# Fitting a nanobody to mitochondrial ATP synthase subunit s

A lysine on one of the target's β-strands sits amid a cluster of nanobody side chains, which meet both its charged tip and its greasy stem. The target is mitochondrial ATP synthase subunit s from Entelegynae spiders, possibly just one domain of it.

Target sequence: MLQYLNKCFISKTISSKRTFYQWLNTVFNKVDEQRIKDVGPDRAAAEWLLRCGASVKWKNKDKWVSDYNMLHMEFLPKNVIEEIDASDSCIMNVGFPYLKGLKHLKIIKLHKCSYIEDTCLSMLLAVKDSLQHLEIVSCGNVTDKGILSLARLTNLKLLYLYDLPEVTDREHCLLVLQNNLPKCKLSFPVIPEA

Starting nanobody: EVKLVESGGGLVQPGGSLRLSCAASGSISSLVIMGWYRQTPGKQRDLVADIRRDGTTNYGDSVKGRFTISRDNTKNTVYLQMNSLKPEDTAVYYCYGMTKYVDEYWGQGTQVTVSS

Predicted structure:
Amino acid sequence: MLQYLNKCFISKTISSKRTFYQWLNTVFNKVDEQRIKDVGPDRAAAEWLLRCGASVKWKNKDKWVSDYNMLHMEFLPKNVIEEIDASDSCIMNVGFPYLKGLKHLKIIKLHKCSYIEDTCLSMLLAVKDSLQHLEIVSCGNVTDKGILSLARLTNLKLLYLYDLPEVTDREHCLLVLQNNLPKCKLSFPVIPEA
Amino acid sequence: EVKLVESGGGLVQPGGSLRLSCAASGSISSLVIMGWYRQTPGKQRDLVADIRRDGTTNYGDSVKGRFTISRDNTKNTVYLQMNSLKPEDTAVYYCYGMTKYVDEYWGQGTQVTVSS
Repeated sequence: MLQYLNKCFISKTISSKRTFYQWLNTVFNKVDEQRIKDVGPDRAAAEWLLRCGASVKWKNKDKWVSDYNMLHMEFLPKNVIEEIDASDSCIMNVGFPYLKGLKHLKIIKLHKCSYIEDTCLSMLLAVKDSLQHLEIVSCGNVTDKGILSLARLTNLKLLYLYDLPEVTDREHCLLVLQNNLPKCKLSFPVIPEA
Repeated sequence: EVKLVESGGGLVQPGGSLRLSCAASGSISSLVIMGWYRQTPGKQRDLVADIRRDGTTNYGDSVKGRFTISRDNTKNTVYLQMNSLKPEDTAVYYCYGMTKYVDEYWGQGTQVTVSS
């Protein structure tokens, strides 16, 4: 059995160490189309999410599933993913095609996700029909472009954005999002100055 | 089902202060946002302030610096401290809650009147 990370490493150091971690992270995120066919989209996505340090919650269940090694003991064929907590996880764009078949996914939290960037946000369109609540907090590689791509998620009802240092024109992002998502409770507070 | 009960409204002179309270009961484990909206006759409800379970706050522009929202997680109660009140703050103030599944709940409202 593969050894899995409880928490993704964030590299802000030497570029050679960053290259190694990026390669390792790509391996953990790689989409396995045969596995999706074998176990269905919800089980395959759960395996991806848990091995990358995220957690999932099944529809109509109160328990969070966080331990990859316990997934086979707790998964039932009718289980479908309703919530993803990807906080501190190492999910990245390479793995986002796993979302394609998740028809019941309502909530995604992306807090302190160092590998999340603009293309990840645009790929959330794959769950447009079910996604209602999205949080993006302290994701250092997200820019205005990624935030603006969220305007296409027309079923979104709750959007929380905070501590996004590479978003430079917050007011423009808010205007576009408010115009395209008029029924969404949008929050993007500024960080208070001293 | 979530029930929101407000208290603390009333009449106050310009420059004065009031503290509103809102207690939540029922199926409160899923509440991610609590806060306050206000409504004057003939207008829509405007956000006054909200606070997330983690303590992050958001304020309407007209109340920034004068109002402070806080939350007591042990009592499931949110407070709105309103300082330096102006006649334009006169409104019905509604407690508001939203669950992580985006269900919205409203209190009955409490009147705040700022008048000399």

Residues are numbered sequentially along each chain, without an antibody numbering scheme. Every structure and outcome here is a computed prediction, and none has been checked by experiment.

That lysine is Lys185. The nanobody's framework residues Tyr37 and Asp50 give it a hydrogen bond and a salt bridge, while Ile33 in CDR1 and Tyr96 and Met98 in CDR3 lie against it. CDR2 reaches the target's Glu135 and Tyr160, and CDR3 extends to its Glu83. Each mutant is compared with the working design, the best one so far.

## I33L + T56W

This mutant is predicted to bind about as well as the start, which remains the working design. Leu33 touches the target's Lys185 just as isoleucine does. In CDR2, Thr56 hydrogen-bonds to the target's Tyr160, whereas the bulkier tryptophan bonds to Ser187 and leans on Pro189. Asp50 loses its salt bridge, so gains and losses may cancel.

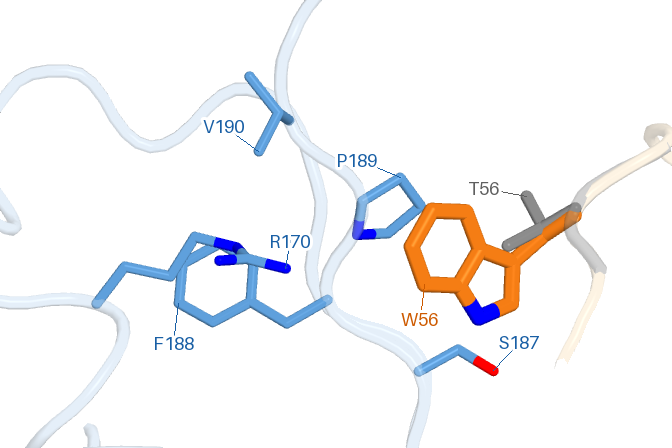
T56W near the target's Ser187 and Pro189, with the old binder overlaid on the new pose (old side chain gray, new orange, target blue). Only one of the repeated predictions is pictured each time, with dashes for its possible hydrogen bonds; the discussion ignores those that don't recur across predictions.

## T56I + K100R

Predicted binding is better, and both mutations enter the working design. Ile56 trades the hydrogen bond to the target's Tyr160 for nonpolar contact with Tyr162. In CDR3, Arg100 keeps the lysine's salt bridge to Glu83, contact with Ile107 and backbone hydrogen bond to His133, and still sits near the like-charged Lys57. An aromatic neighbor may suit isoleucine, and arginine's broad tip may suit Glu83, but the credit cannot be divided.

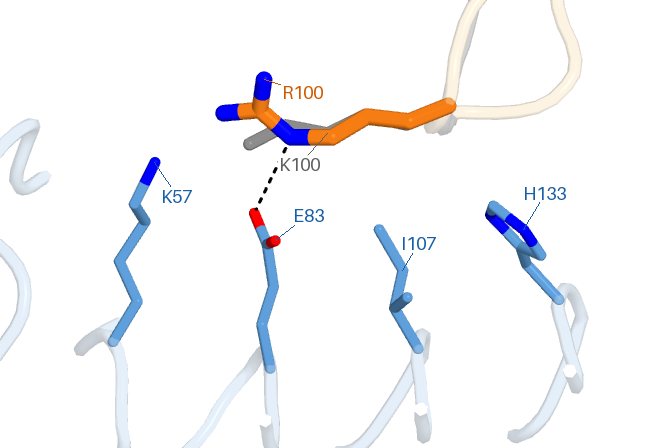
K100R among the target's Lys57, Glu83, Ile107 and His133.

## R52V + V102Y

The pair is predicted to bind much worse and is dropped. In the working design, Arg52 of CDR2 forms a salt bridge with the target's Glu135 and rests against Tyr160, while Val102 of CDR3 nestles by Gln132, Lys157 and Leu158. Valine cannot replace that bridge, and tyrosine may crowd position 102. With no reliable pose, these remain guesses.

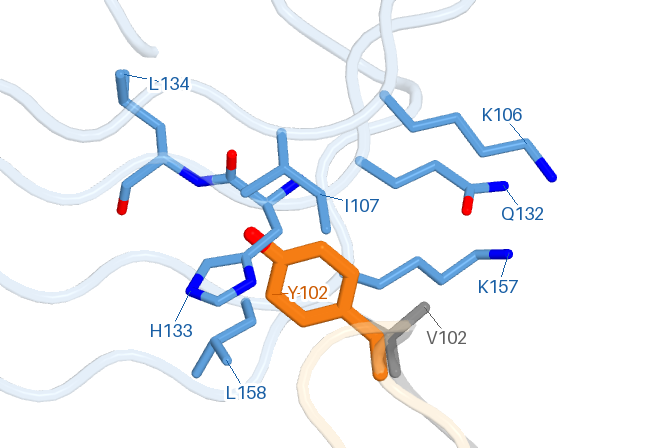
V102Y overlaid on the earlier pose, near the target's Gln132, Lys157 and Leu158.

## V102P

This single mutant is also predicted to bind much worse, so Val102 stays. No dependable pose shows what becomes of valine's contacts with the target's Gln132, Lys157 and Leu158. Proline restricts the backbone and removes an amide hydrogen, which CDR3 may tolerate poorly in this particular design.

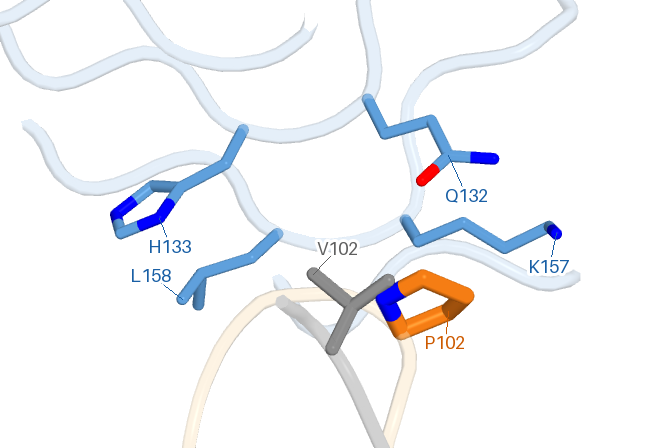
V102P overlaid on the earlier pose, beside the target's Gln132, His133, Lys157 and Leu158.

## M98V

With valine here, the nanobody is predicted to bind far worse, and methionine is retained. Met98 stretches from CDR3 to the target's Leu158 and Lys185, but the shorter valine makes no lasting contact. The nanobody's Tyr37 and Asp50 also lose their bonds to Lys185, and a new salt bridge from its Glu104 does not make up for the losses. Methionine's reach probably helps organize this cluster.

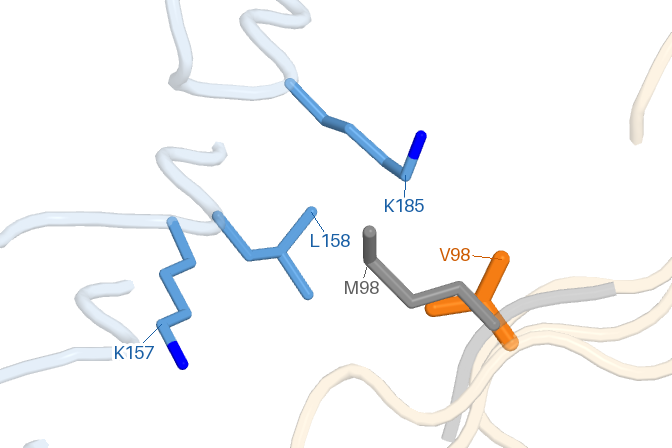
M98V beside the target's Lys157, Leu158 and Lys185.

## R52K

Predicted binding is essentially unchanged, so the working design keeps arginine. Lys52 preserves both the salt bridge to the target's Glu135 and the contact with Tyr160, as one might expect of another long, positive side chain. New hydrogen bonds, from the nanobody's Asn58 to Ser187 and its Tyr101 to Glu82, bring no clear benefit.

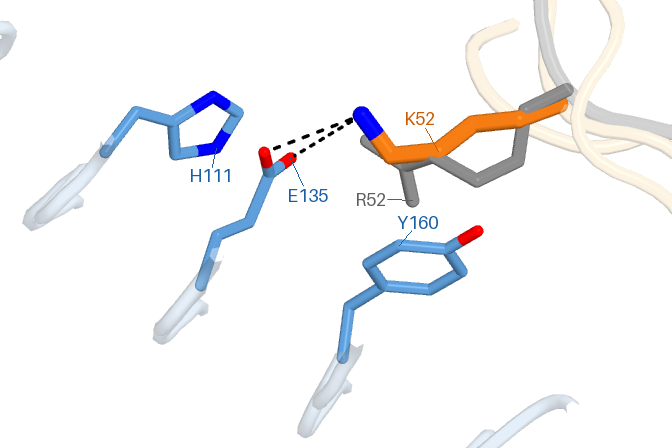
R52K with the target's His111, Glu135 and Tyr160.

## I33D + R52G + I56K

This triple mutant is predicted to bind much worse and is set aside. It puts charges where Ile33 meets the target's Leu158 and Lys185 and where Ile56 meets Tyr162. Glycine also removes the side chain that reaches Glu135. Any of these could be costly, and the pose is too uncertain to say which.

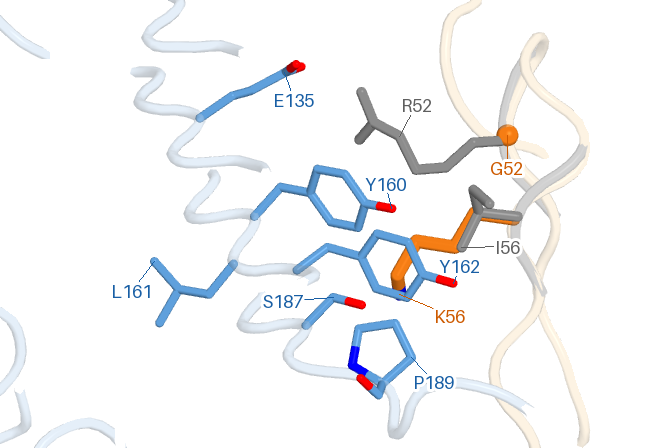
I56K and R52G overlaid on the earlier pose, near the target's Glu135, Tyr160 and Tyr162.

## D50G + R52V + Y96I

Again the mutant is predicted to bind far worse, and none of it is kept. The mutations remove Asp50's charge and Tyr96's ring from around the target's Lys185, along with Arg52's bridge to Glu135. No credible pose emerges, perhaps because two parts of the interface are stripped at once.

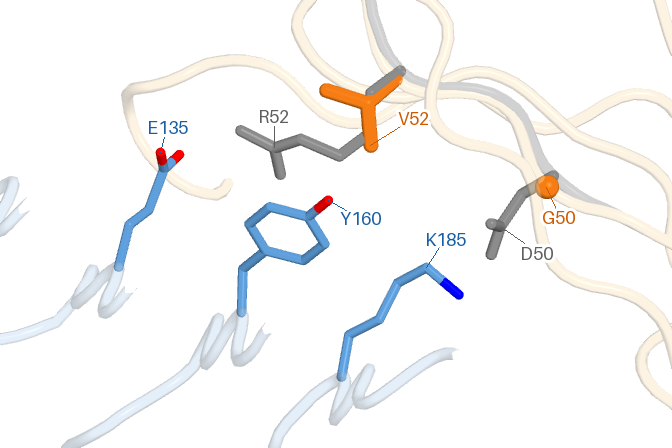
R52V and D50G overlaid on the earlier pose, with the target's Glu135, Tyr160 and Lys185.

## D50A + R100S

These mutations are predicted to make binding much worse, leaving the working design as it is. Alanine cannot pair with the target's Lys185 as Asp50 does, and serine lacks the charge and reach that Arg100 brings to Glu83. Losing two salt bridges is a plausible cause, though there is no trustworthy pose to inspect.

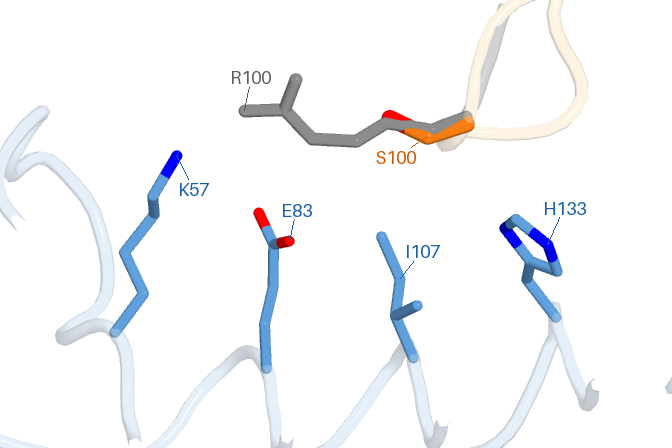
R100S overlaid on the earlier pose, among the target's Lys57, Glu83, Ile107 and His133.

## I56R + T57S + V102Q

The mutant is predicted to bind worse and is not carried forward. It docks differently: Arg56 leaves the target's Tyr162 for Asp169 and the backbone of Thr168, and Ser57 loses threonine's faint contact with Pro189. Gln102 abandons valine's niche to touch Leu174 and hydrogen-bond to the backbone of Leu186 and Phe188. Polar replacements at two nonpolar positions may make the original pose less attractive.

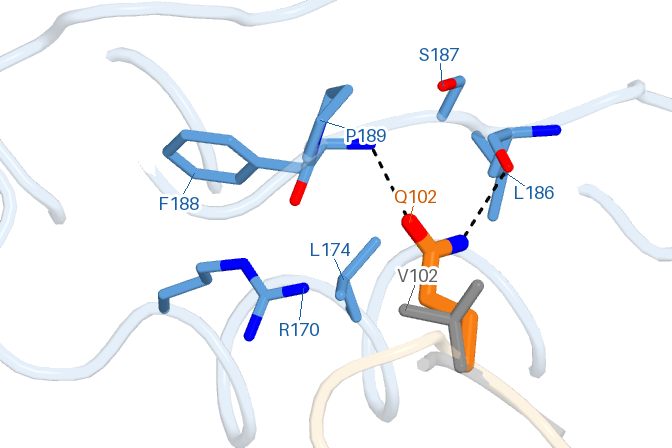
V102Q near the target's Leu174, Leu186 and Phe188, with the old binder overlaid on the new pose.

## R52E + V102A

Here predicted binding is much worse, and the pair is discarded. Glu52 would face the target's Glu135 with a like charge, and alanine offers less surface than valine to Gln132, Lys157 and Leu158. Repulsion and looser packing are reasonable suspects, but the modelled pose is unreliable.

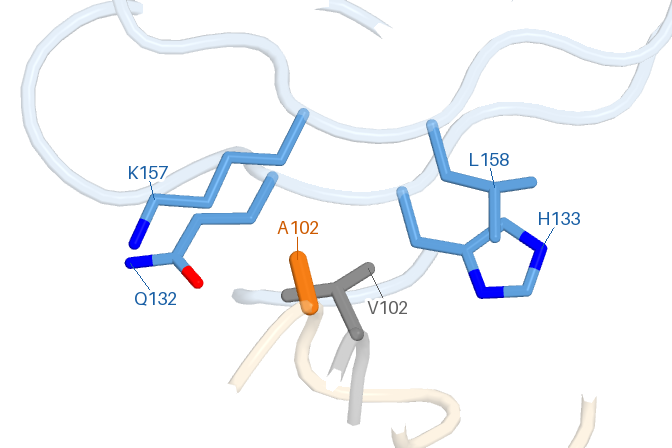
V102A beside the target's Gln132, His133, Lys157 and Leu158.

## R52Y

Tyrosine is predicted to bind better and joins the working design. It gives up arginine's salt bridge but hydrogen-bonds to the target's His133 and Glu135, with its ring against Glu135 and Tyr160. The nanobody's Asp54 also gains a hydrogen bond to Tyr160. Position 52 evidently needs no positive charge, and what seems to count is reaching Glu135 with a polar tip while covering Tyr160.

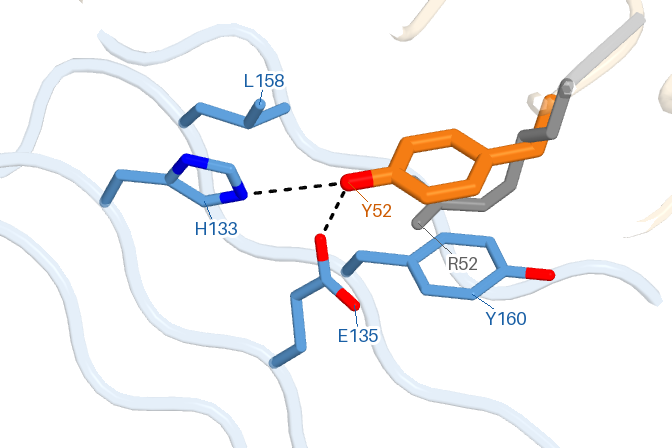
R52Y among the target's His133, Glu135, Leu158 and Tyr160.

## I33L + R53E + V102P

Together these are predicted to bind better, and all three are carried forward. Arg53 in CDR2 has no stable partner, whereas Glu53 forms a salt bridge with the target's Lys109, despite lying near Glu135. Leu33 keeps Lys185 but loses Leu158. Pro102 retains Gln132 and Lys157 and adds His133 and Leu158. The nanobody's Tyr101 trades Glu83 and Ile107 for a backbone hydrogen bond to Lys106.

The new salt bridge is an appealing explanation, but it is not isolated. V102P alone fares badly in the earlier design with Arg52, so its effect apparently depends on the surrounding sequence.

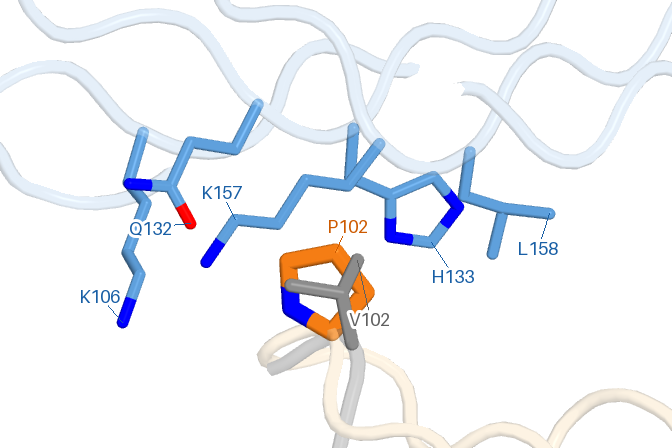
V102P with the target's Lys106, Gln132, His133, Lys157 and Leu158.

## Y52W + D54S + Y101S

This combination is predicted to bind much worse and is left behind. The pose shifts, and Trp52, lacking tyrosine's hydroxyl, moves from the target's His133, Glu135 and Tyr160 to Leu158 and the stretch from Lys185 to Ser187. Ser54 loses Tyr160, while the nanobody's Asp50 and Ile56 lose Lys185 and Tyr162. Ser101 keeps the backbone bond to Lys106, which suggests the trouble lies mainly in CDR2.

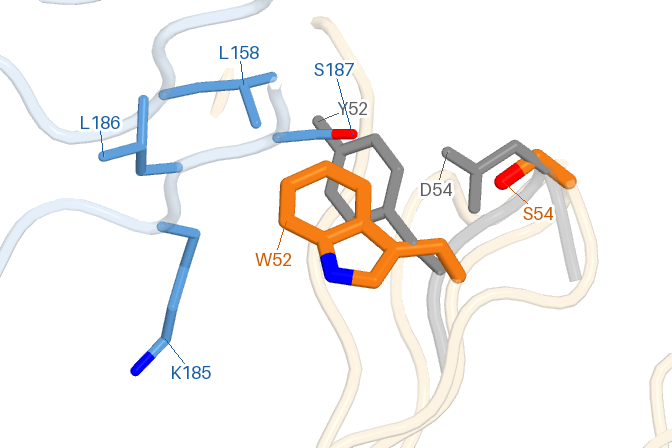
Y52W and D54S near the target's Leu158, Lys185 and Ser187, with the old binder overlaid on the new pose.

## I56W + N58H

Predicted binding is far worse, so the working design stands. Ile56 touches the target's Tyr162 and Pro189, but tryptophan leaves Tyr162 to bond with Ser187 and lie along Phe188 and Pro189. His58 moves from asparagine's partner, Pro189, to Ser187. Asp50's salt bridge and both Tyr52 hydrogen bonds disappear. Trp56 is tolerated in the first mutant, so its bulk may cost more beside His58 or when there is a Tyr52 network to disturb.

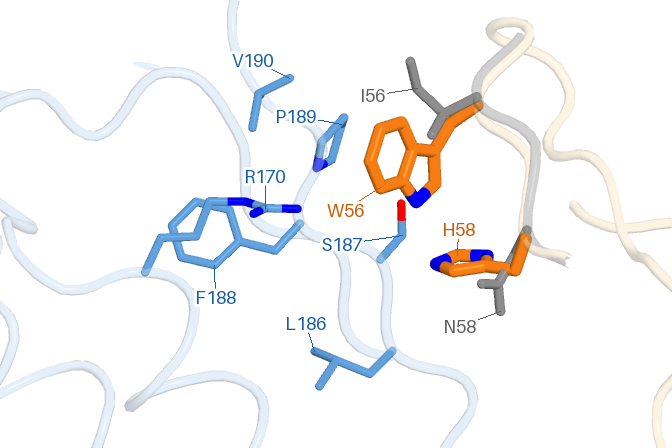
I56W and N58H near the target's Ser187, Phe188 and Pro189, with the old binder overlaid on the new pose.

## The final design

The best design carries I33L + R52Y + R53E + T56I + K100R + V102P. It is predicted to bind far better than the start, with a confidently modelled interface.

Final sequence: EVKLVESGGGLVQPGGSLRLSCAASGSISSLVLMGWYRQTPGKQRDLVADIYEDGITNYGDSVKGRFTISRDNTKNTVYLQMNSLKPEDTAVYYCYGMTRYPDEYWGQGTQVTVSS

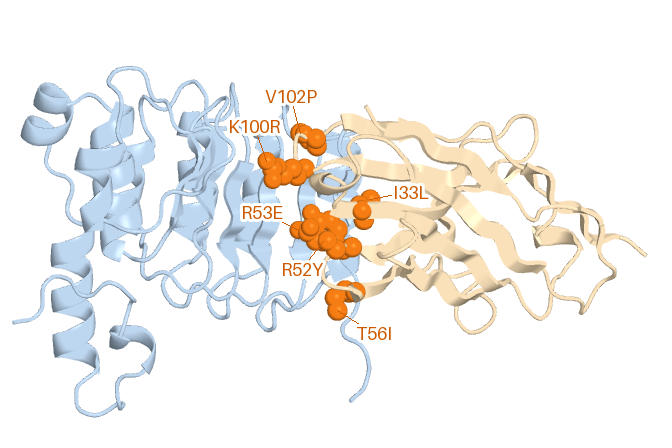
The final complex, with the target pale blue, the nanobody pale orange and its changed side chains as orange spheres.

## What this target wants

The predictions favor surrounding the target's Lys185 with the nanobody's Tyr37, Asp50, Tyr96, an aliphatic residue at 33 and the long Met98. They favor tyrosine over arginine or lysine at 52, where it meets the target's His133, Glu135 and Tyr160 with support from the nanobody's Asp54. The best combinations also offer an acid at 53 to Lys109, arginine at 100 to Glu83, and isoleucine at 56 to Tyr162 and Pro189. Position 102 suits a compact nonpolar residue, with proline working only in some backgrounds.

The predictions argue against shortening Met98. With less certainty, since the mutations come in groups, they also disfavor removing the charges at 50 and 100, placing small or acidic residues at 52, and adding charge at 56. Tryptophan in CDR2 deserves caution, because its new contacts repeatedly come with the loss of Asp50's bridge to the target's Lys185.